# Swapping side chains on a minibinder for an inositol monophosphatase family protein

The target is an inositol monophosphatase family protein from Synechococcus sp. UW140, possibly a single domain of it.

Target sequence: MAIQTDQQLLEIAQAAANAGALALKKHWGKLEQVRCKGRPGDLVTEADLAAEAAVLEVLQQHTPEIGVLAEEAGRQGPGGALQWCVDPLDGTTNYAHGFPLFACSVGLLKNGQPHLGAIEAPALQQSYWGGIGLGA

Starting binder, 69 residues: SPLMNFLFNIFAFMMKNMSKEEAKKALEKMLSALEKRVEELIKEGGDEENITYGQEMMTELKIFIKALS

The predicted pose of the binder on its target:
Amino acid sequence: MAIQTDQQLLEIAQAAANAGALALKKHWGKLEQVRCKGRPGDLVTEADLAAEAAVLEVLQQHTPEIGVLAEEAGRQGPGGALQWCVDPLDGTTNYAHGFPLFACSVGLLKNGQPHLGAIEAPALQQSYWGGIGLGA
Amino acid sequence: SPLMNFLFNIFAFMMKNMSKEEAKKALEKMLSALEKRVEELIKEGGDEENITYGQEMMTELKIFIKALS
Repeated sequence: MAIQTDQQLLEIAQAAANAGALALKKHWGKLEQVRCKGRPGDLVTEADLAAEAAVLEVLQQHTPEIGVLAEEAGRQGPGGALQWCVDPLDGTTNYAHGFPLFACSVGLLKNGQPHLGAIEAPALQQSYWGGIGLGA
Repeated sequence: SPLMNFLFNIFAFMMKNMSKEEAKKALEKMLSALEKRVEELIKEGGDEENITYGQEMMTELKIFIKALS
């Protein structure tokens, strides 16, 4: 067990969001190659689940003591003042149609209030992060 | 619309965590990437509904950028 600072938690959020975003980008390339053969929805669902799994793996590895709320997996892990909130694929319609406006988002709530977070938009090569007293 | 949901989420985060100038630059980069993608679809003879969707996103994104000027 380690006592983690807000800066360390922000770096973990960024790593988790990056892991999810890499999964999204990998699957986006597959989707582009086979779009005309199958329904995009099935491949988008696969990408969403892969991104979620990638995010959860990072959060479990670095902060097993902090619970996580994810759309598909629901509420997991211990209760407490801190809670991760994961949106593995924001912009699903854009993703399905091959537009680069999509992202993976990882936020941390403290006592139910937004505390810090990171968003990775891999096709745009943009990263956004911030929190109280932290960098943007 | 799904575009508005994505832009609203990113825009809300930007306003909370970025300067006006930084947010404008990020939105301009999004617009450039979108313009490139729409141009590619036109060159490929891509689906007309998909091209129209992309052009609508360009229009809405330009409105967001103008609001920051």

All structures and effects on binding described here come from computer prediction, not laboratory measurement.

The site on the target includes strands bearing I119, Y128 and W129, and a largely looped stretch from D90 to A103. Binder helix 1 lies across both. Helix 2 reaches from target Q126 to F99 and E32, and helix 3 meets target T93, N94, H97 and F99.

Each design is compared with its parent, the best binder up to that point.

## Design 1: L34T

Does L34T strengthen binding to the target?

Prediction: No, binding stays about the same. Leucine 34, in binder helix 2, rests against target F99, and the smaller, more polar threonine does too. Its methyl group may be enough to serve that contact. The parent is kept.

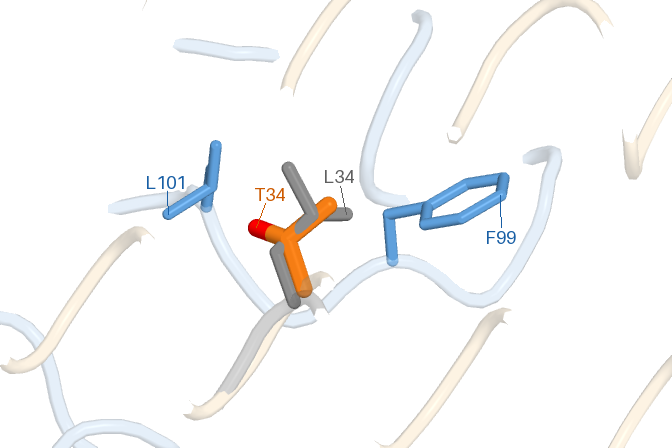
L34T beside target F99 and L101, with the old side chain in gray, the new one in orange and target residues in blue. Here and below, any dashes link polar atoms that lie close in one sampled model; only those that persist from model to model count as bonds in the text.

## Design 2: L7K, I10M and L34G

Do L7K, I10M and L34G together impair binding?

Prediction: Yes, binding is impaired. In helix 1, position 7 has no lasting target contact either way, while M10 keeps isoleucine's contact with target Y128 but loses I119. G34 only grazes target F99, and glycine also tends to destabilize helices. The loss cannot be pinned on one swap, and none is kept.

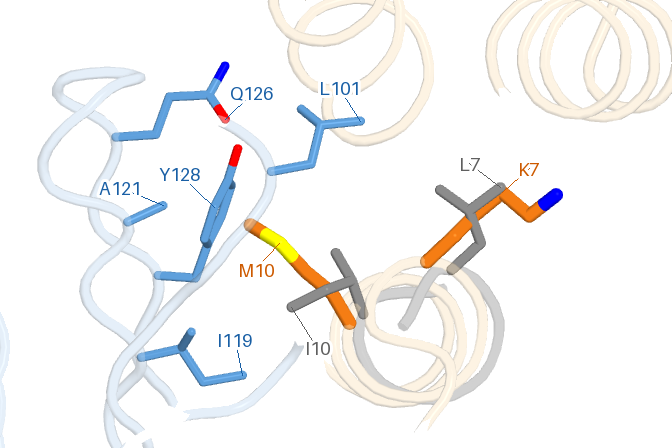
I10M and L7K with target L101, I119, A121, Q126 and Y128.

## Design 3: L34Q

Does L34Q reduce the binder's affinity for the target?

Prediction: Yes, it reduces it. Glutamine still lies against target F99, but binder A26 loses its backbone hydrogen bond to target Q126. Since threonine is tolerated here, polarity alone is an unlikely cause; a longer polar side chain may fit less well. The parent stays.

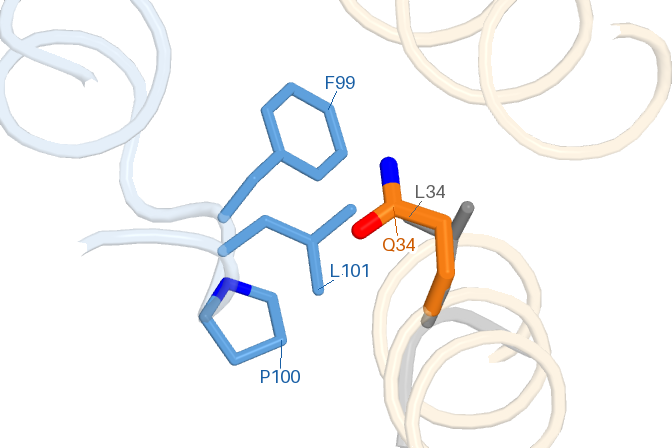
L34Q with target F99, P100 and L101.

## Design 4: F13P

Does binding rise after F13P?

Prediction: No, it falls. The F13 ring in helix 1 sits against target I119, Y128 and W129, whereas proline makes no consistent contact. Proline also lacks the backbone NH that a helix uses for hydrogen bonding, so both packing and helix shape probably suffer. The swap is dropped.

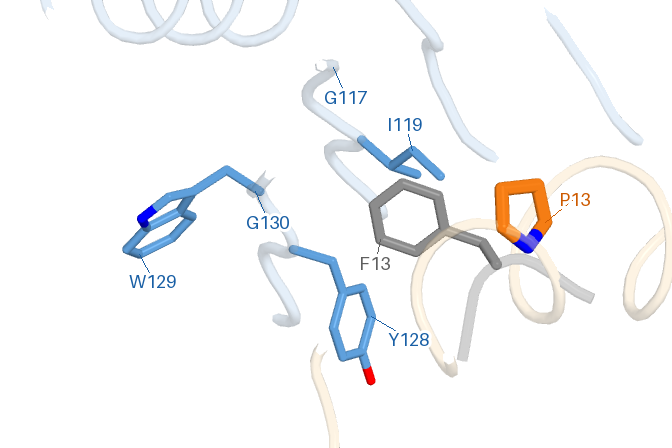
F13P with target G117, I119, Y128, W129 and G130.

## Design 5: K29A, R37E and Y53I

Does combining K29A, R37E and Y53I strengthen binding?

Prediction: No, binding gets far weaker. In helix 2, A29 loses lysine's hydrogen bonds to the backbone of target L124 and Q125. R37 forms a salt bridge with target E32 and a hydrogen bond to the G98 backbone; glutamate reverses the charge and keeps only a contact with P100. In helix 3, I53 retains target F99 but gives up T93 and N94. Any of these losses could contribute, and the parent stands.

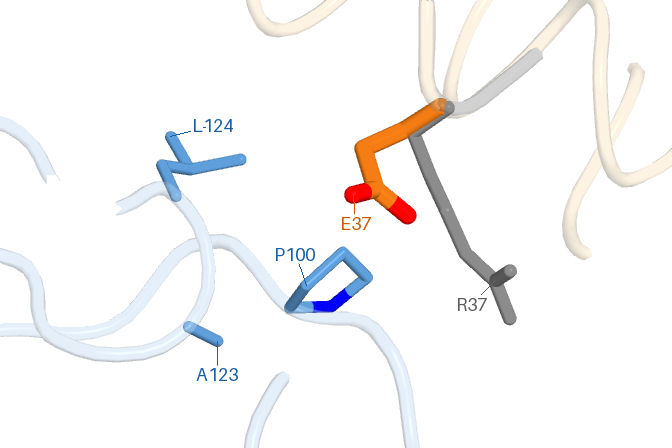
R37E with target P100, A123 and L124, the old binder laid onto the new pose.

## Design 6: R37H

Does R37H impair binding to the target?

Prediction: Yes, binding is impaired. Histidine preserves the packing against target F99 and P100 but loses the E32 salt bridge and the G98 hydrogen bond. Arginine's reach and positive charge seem worth having, even with the target's own R35 nearby. R37 stays.

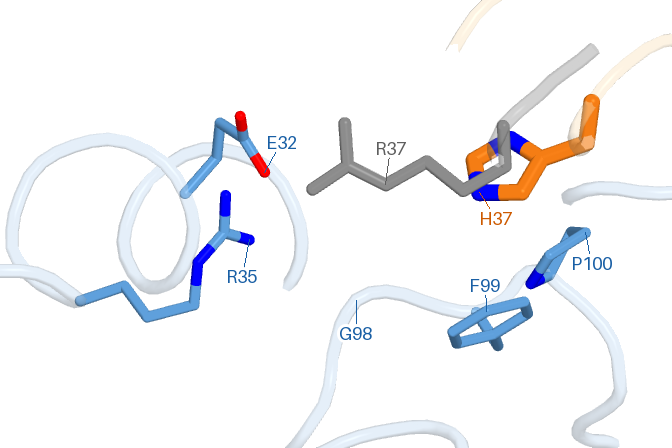
R37H with target E32, R35, G98, F99 and P100.

## Design 7: F6W, N17D and G54S

Do F6W, N17D and G54S reduce the binder's affinity?

Prediction: Yes, they reduce it sharply, and the binder has no reliable placement on the target. In the parent, F6 of helix 1 nestles among target D90, G91, L101 and F102. N17 only brushes the target around G130, and G54 brushes F99. Tryptophan may be too bulky for position 6, but there are no dependable new contacts to check this against. All three swaps are discarded.

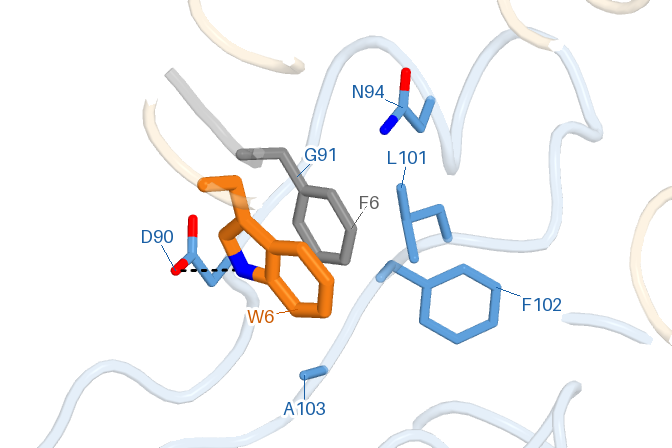
F6W with target D90, G91, N94, L101, F102 and A103.

## Design 8: A26S

Does binding rise after A26S?

Prediction: No, it stays flat. In helix 2, A26 hydrogen-bonds through its backbone to target Q126, while serine bonds to both Q126 and Y128. The added bond may merely repay the cost of taking a hydroxyl out of water. The parent is unchanged.

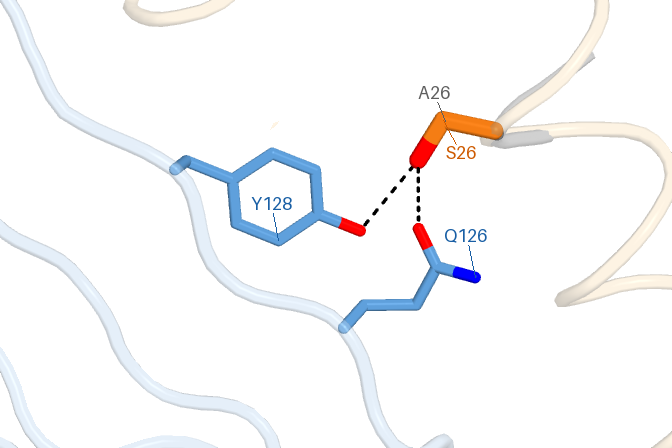
A26S with target Q126 and Y128.

## Design 9: Y53M

Does Y53M strengthen the binder's hold on the target?

Prediction: Yes, it strengthens binding. Tyrosine touches target T93 and F99 and hydrogen-bonds to N94, whereas methionine settles against H97 and F99. The design gives up that bond, and binder N50 loses its bond to the target H97 backbone. A flexible, nonpolar chain may fit beside these two rings well enough to outweigh both losses. This design becomes the parent.

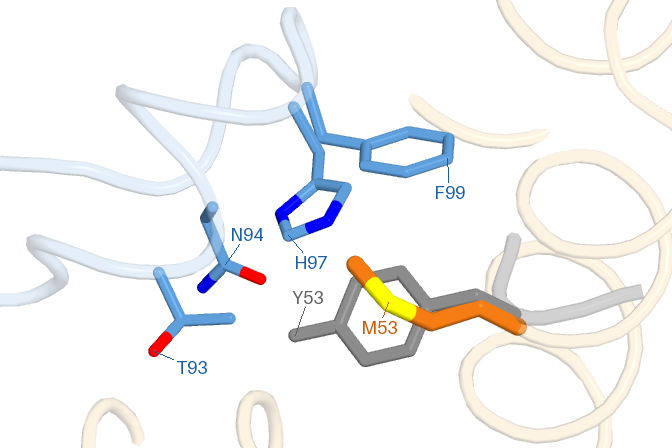
Y53M with target T93, N94, H97 and F99.

## Design 10: M18I, R37Q and V38I

Do M18I, R37Q and V38I impair binding?

Prediction: Yes, binding is severely impaired, and no trustworthy pose emerges. In the parent, loop residue M18 leans on target Y128, R37 engages G98, F99 and P100, and V38 skims F99. Losing arginine is a plausible cause, given R37H, but the other swaps may share the blame. None is carried forward.

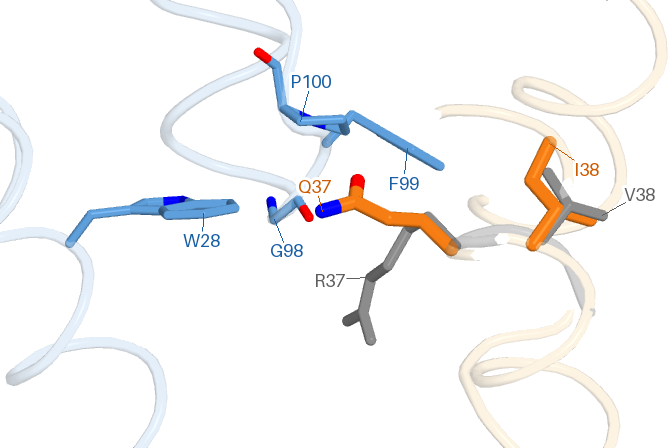
R37Q and V38I with target W28, G98, F99 and P100, the variant laid onto the earlier design's pose.

## Design 11: P2A

Does P2A reduce affinity for the target?

Prediction: Yes, it reduces it. Both proline and alanine touch target T93, so the contacts do not explain the drop. Proline often suits the start of a helix and may steady helix 1 here. P2 stays.

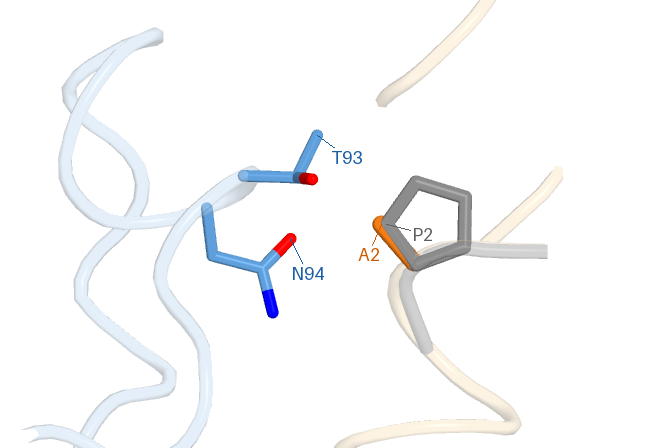
P2A with target T93 and N94.

## Design 12: L3T, F13Y and N50D

Does binding rise after L3T, F13Y and N50D?

Prediction: No, it falls. T3 meets target T93, where leucine only grazes L101. Y13 gains a hydrogen bond to the target W129 backbone but loses G117, and D50 trades packing on target H97 for a hydrogen bond to it. Nearby, binder N17 loses its contacts with target G130 and G131. The new bonds apparently fail to cover the losses, and the parent is kept.

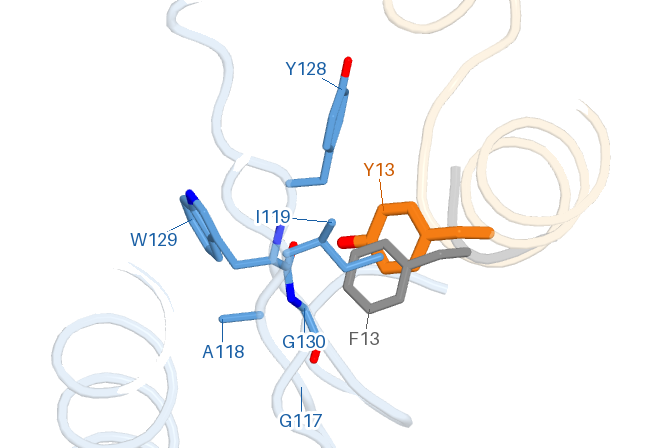
F13Y with target G117, A118, I119, Y128, W129 and G130.

## Design 13: L34T, L41Y and M57Q

Do L34T, L41Y and M57Q together strengthen binding?

Prediction: Yes, they strengthen it. All three original side chains rest on target F99. T34 and Y41, in helix 2, keep that contact, and the tyrosine adds a hydrogen bond to the target H97 backbone. Q57, in helix 3, instead bonds to target N94 and lies against L101.

Polar groups that find partners around F99 may explain the gain. L34T alone made little predicted difference earlier, which points toward the other two swaps, though neither is isolated. All three enter the new parent.

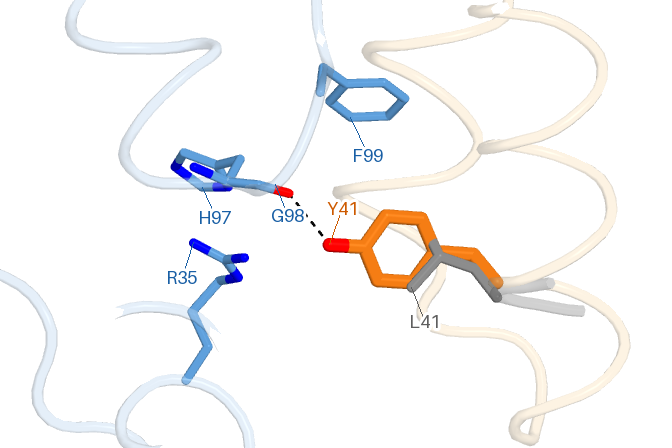
L41Y with target R35, H97, G98 and F99.

## Design 14: L3H, E39D and T52K

Do L3H, E39D and T52K impair binding?

Prediction: No, binding is left essentially intact. H3 keeps leucine's contact with target T93 and adds a backbone hydrogen bond to N94. Binder positions 39 and 52 have no regular target contact before or after, which may be why the design tolerates their swaps. With no clear gain, the parent stays.

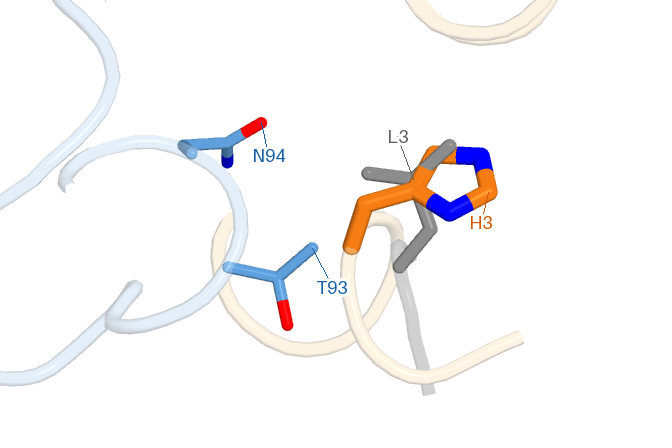
L3H with target T93 and N94.

## Design 15: L3H, F8Y and N50I

Do L3H, F8Y and N50I reduce the binder's affinity?

Prediction: No, they leave it about as it is. This time H3 loses target T93 and only grazes N94, while position 8 remains out of steady contact. I50 exchanges a hydrogen bond to target H97 for packing against H97 and F99. Binder Y41 loses its bond to the H97 backbone as R37 gains one. These trades may cancel, and the parent is retained.

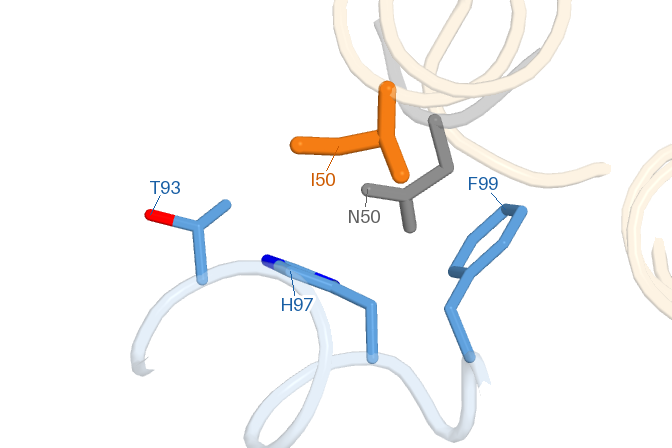
N50I with target T93, H97 and F99, the old binder laid onto the new pose.

## Design 16: I10M, M14L and K16A

Does binding rise after I10M, M14L and K16A?

Prediction: No, it falls. Within helix 1, M10 still meets target I119 and Y128, L14 still meets Y128, and position 16 has no stable contact either way. However, binder F6, M18 and M30 lose target A103, Y128 and L124, respectively. Reshaped hydrophobic side chains may unsettle their neighbors, though no single swap can be blamed. The parent stands.

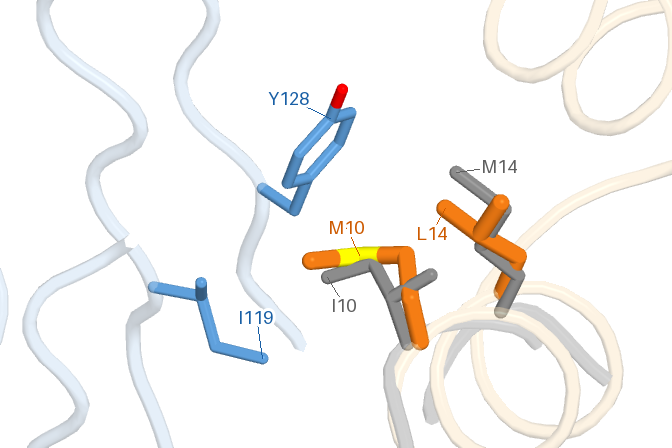
I10M and M14L with target I119 and Y128.

## Design 17: F13Y

Does F13Y on its own strengthen binding?

Prediction: No, binding gets far weaker. Tyrosine keeps target Y128 and W129 but loses phenylalanine's contacts with G117 and I119, and binder N17 comes away from target G130. The added hydroxyl probably displaces the ring from a close fit against the strands. F13 stays.

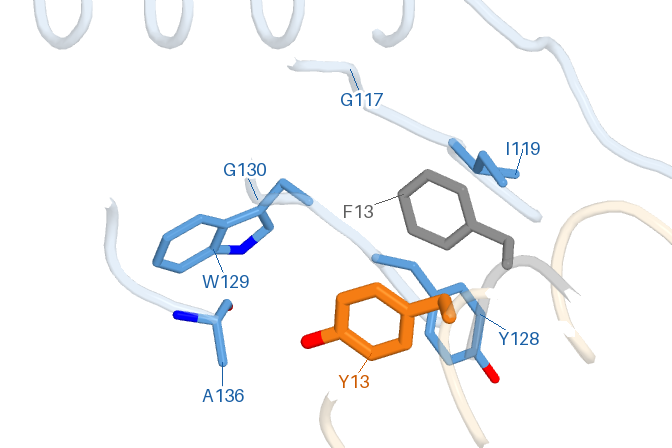
F13Y with target G117, I119, Y128, W129, G130 and A136.

## Design 18: L3K, F13L and E49D

Do L3K, F13L and E49D impair binding?

Prediction: Yes, binding is severely impaired. K3 loosens the contact with target T93, and D49 loses glutamate's faint touch on H97. L13 reaches target I119 and Y128 but not G117 or W129, and binder N9 loses its hydrogen bond to target D90. The missing ring is a likely contributor, given the other swaps at position 13. None of the three is kept.

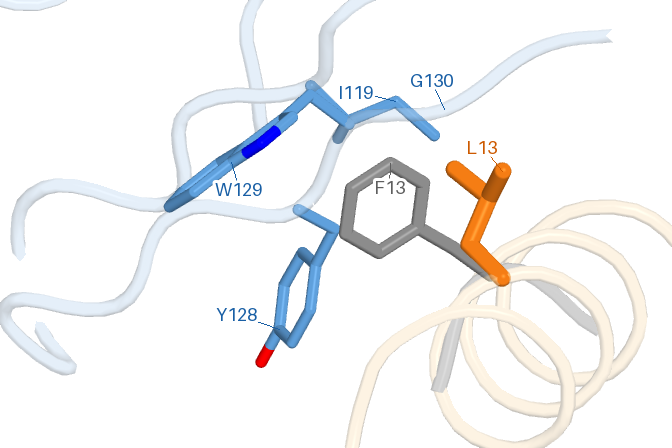
F13L with target I119, Y128, W129 and G130, the old binder laid onto the new pose.

## Design 19: F6Y

Does F6Y reduce the binder's affinity for the target?

Prediction: Yes, it reduces it greatly. Tyrosine touches the same target residues as phenylalanine (D90, G91, L101, F102 and A103), and elsewhere only binder M30's contact with target Y128 is lost. That hardly explains so large a drop, although burying a hydroxyl without a partner could be costly. The swap is dropped.

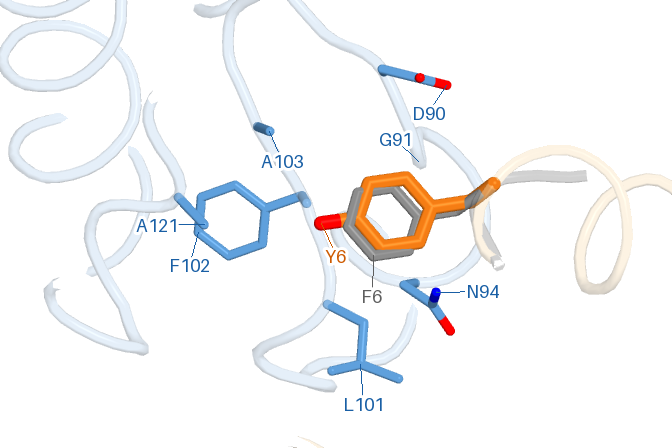
F6Y with target D90, G91, N94, L101, F102, A103 and A121.

## What does this target want from a binder?

The best binder is design 13, carrying L34T, L41Y, Y53M and M57Q. Its interface is modelled with confidence, and it is predicted to bind far better than the starting binder.

Final sequence: SPLMNFLFNIFAFMMKNMSKEEAKKALEKMLSATEKRVEEYIKEGGDEENITMGQEQMTELKIFIKALS

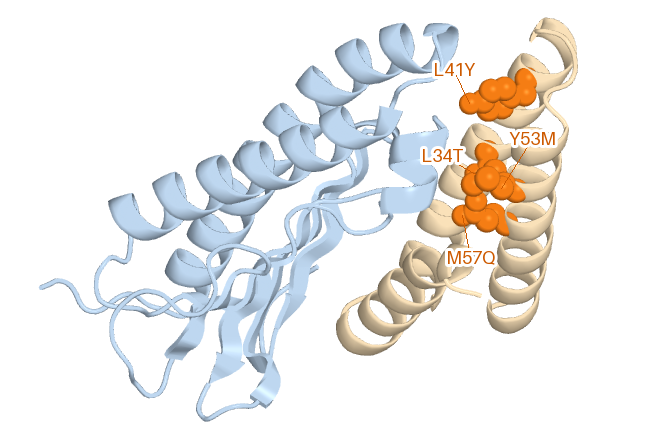
The final complex, with the target in pale blue, the binder in pale orange and side chains that differ from the start as orange spheres.

The predictions favor phenylalanine at binder positions 6 and 13, the first against the target's D90 to A103 stretch and the second against G117, I119, Y128 and W129. Even an added hydroxyl is costly at either. They also favor keeping P2 and the hydrophobic I10, M14 and M18 around target Y128, though those three are only changed alongside other swaps.

In helix 2, they favor arginine at 37, which reaches target E32 and the G98 backbone. Position 34 accepts leucine or threonine against target F99, but glutamine does less well.

Around target N94, H97 and F99, the predictions favor flexible, nonpolar methionine at binder position 53, and Y41 and Q57, tested together, as hydrogen-bonding partners. Binder positions 3, 26 and 50 appear more forgiving.

The modelled results argue against proline in the middle of helix 1, removing the charge at 37, and adding hydrogen bonds at the expense of a close hydrophobic fit.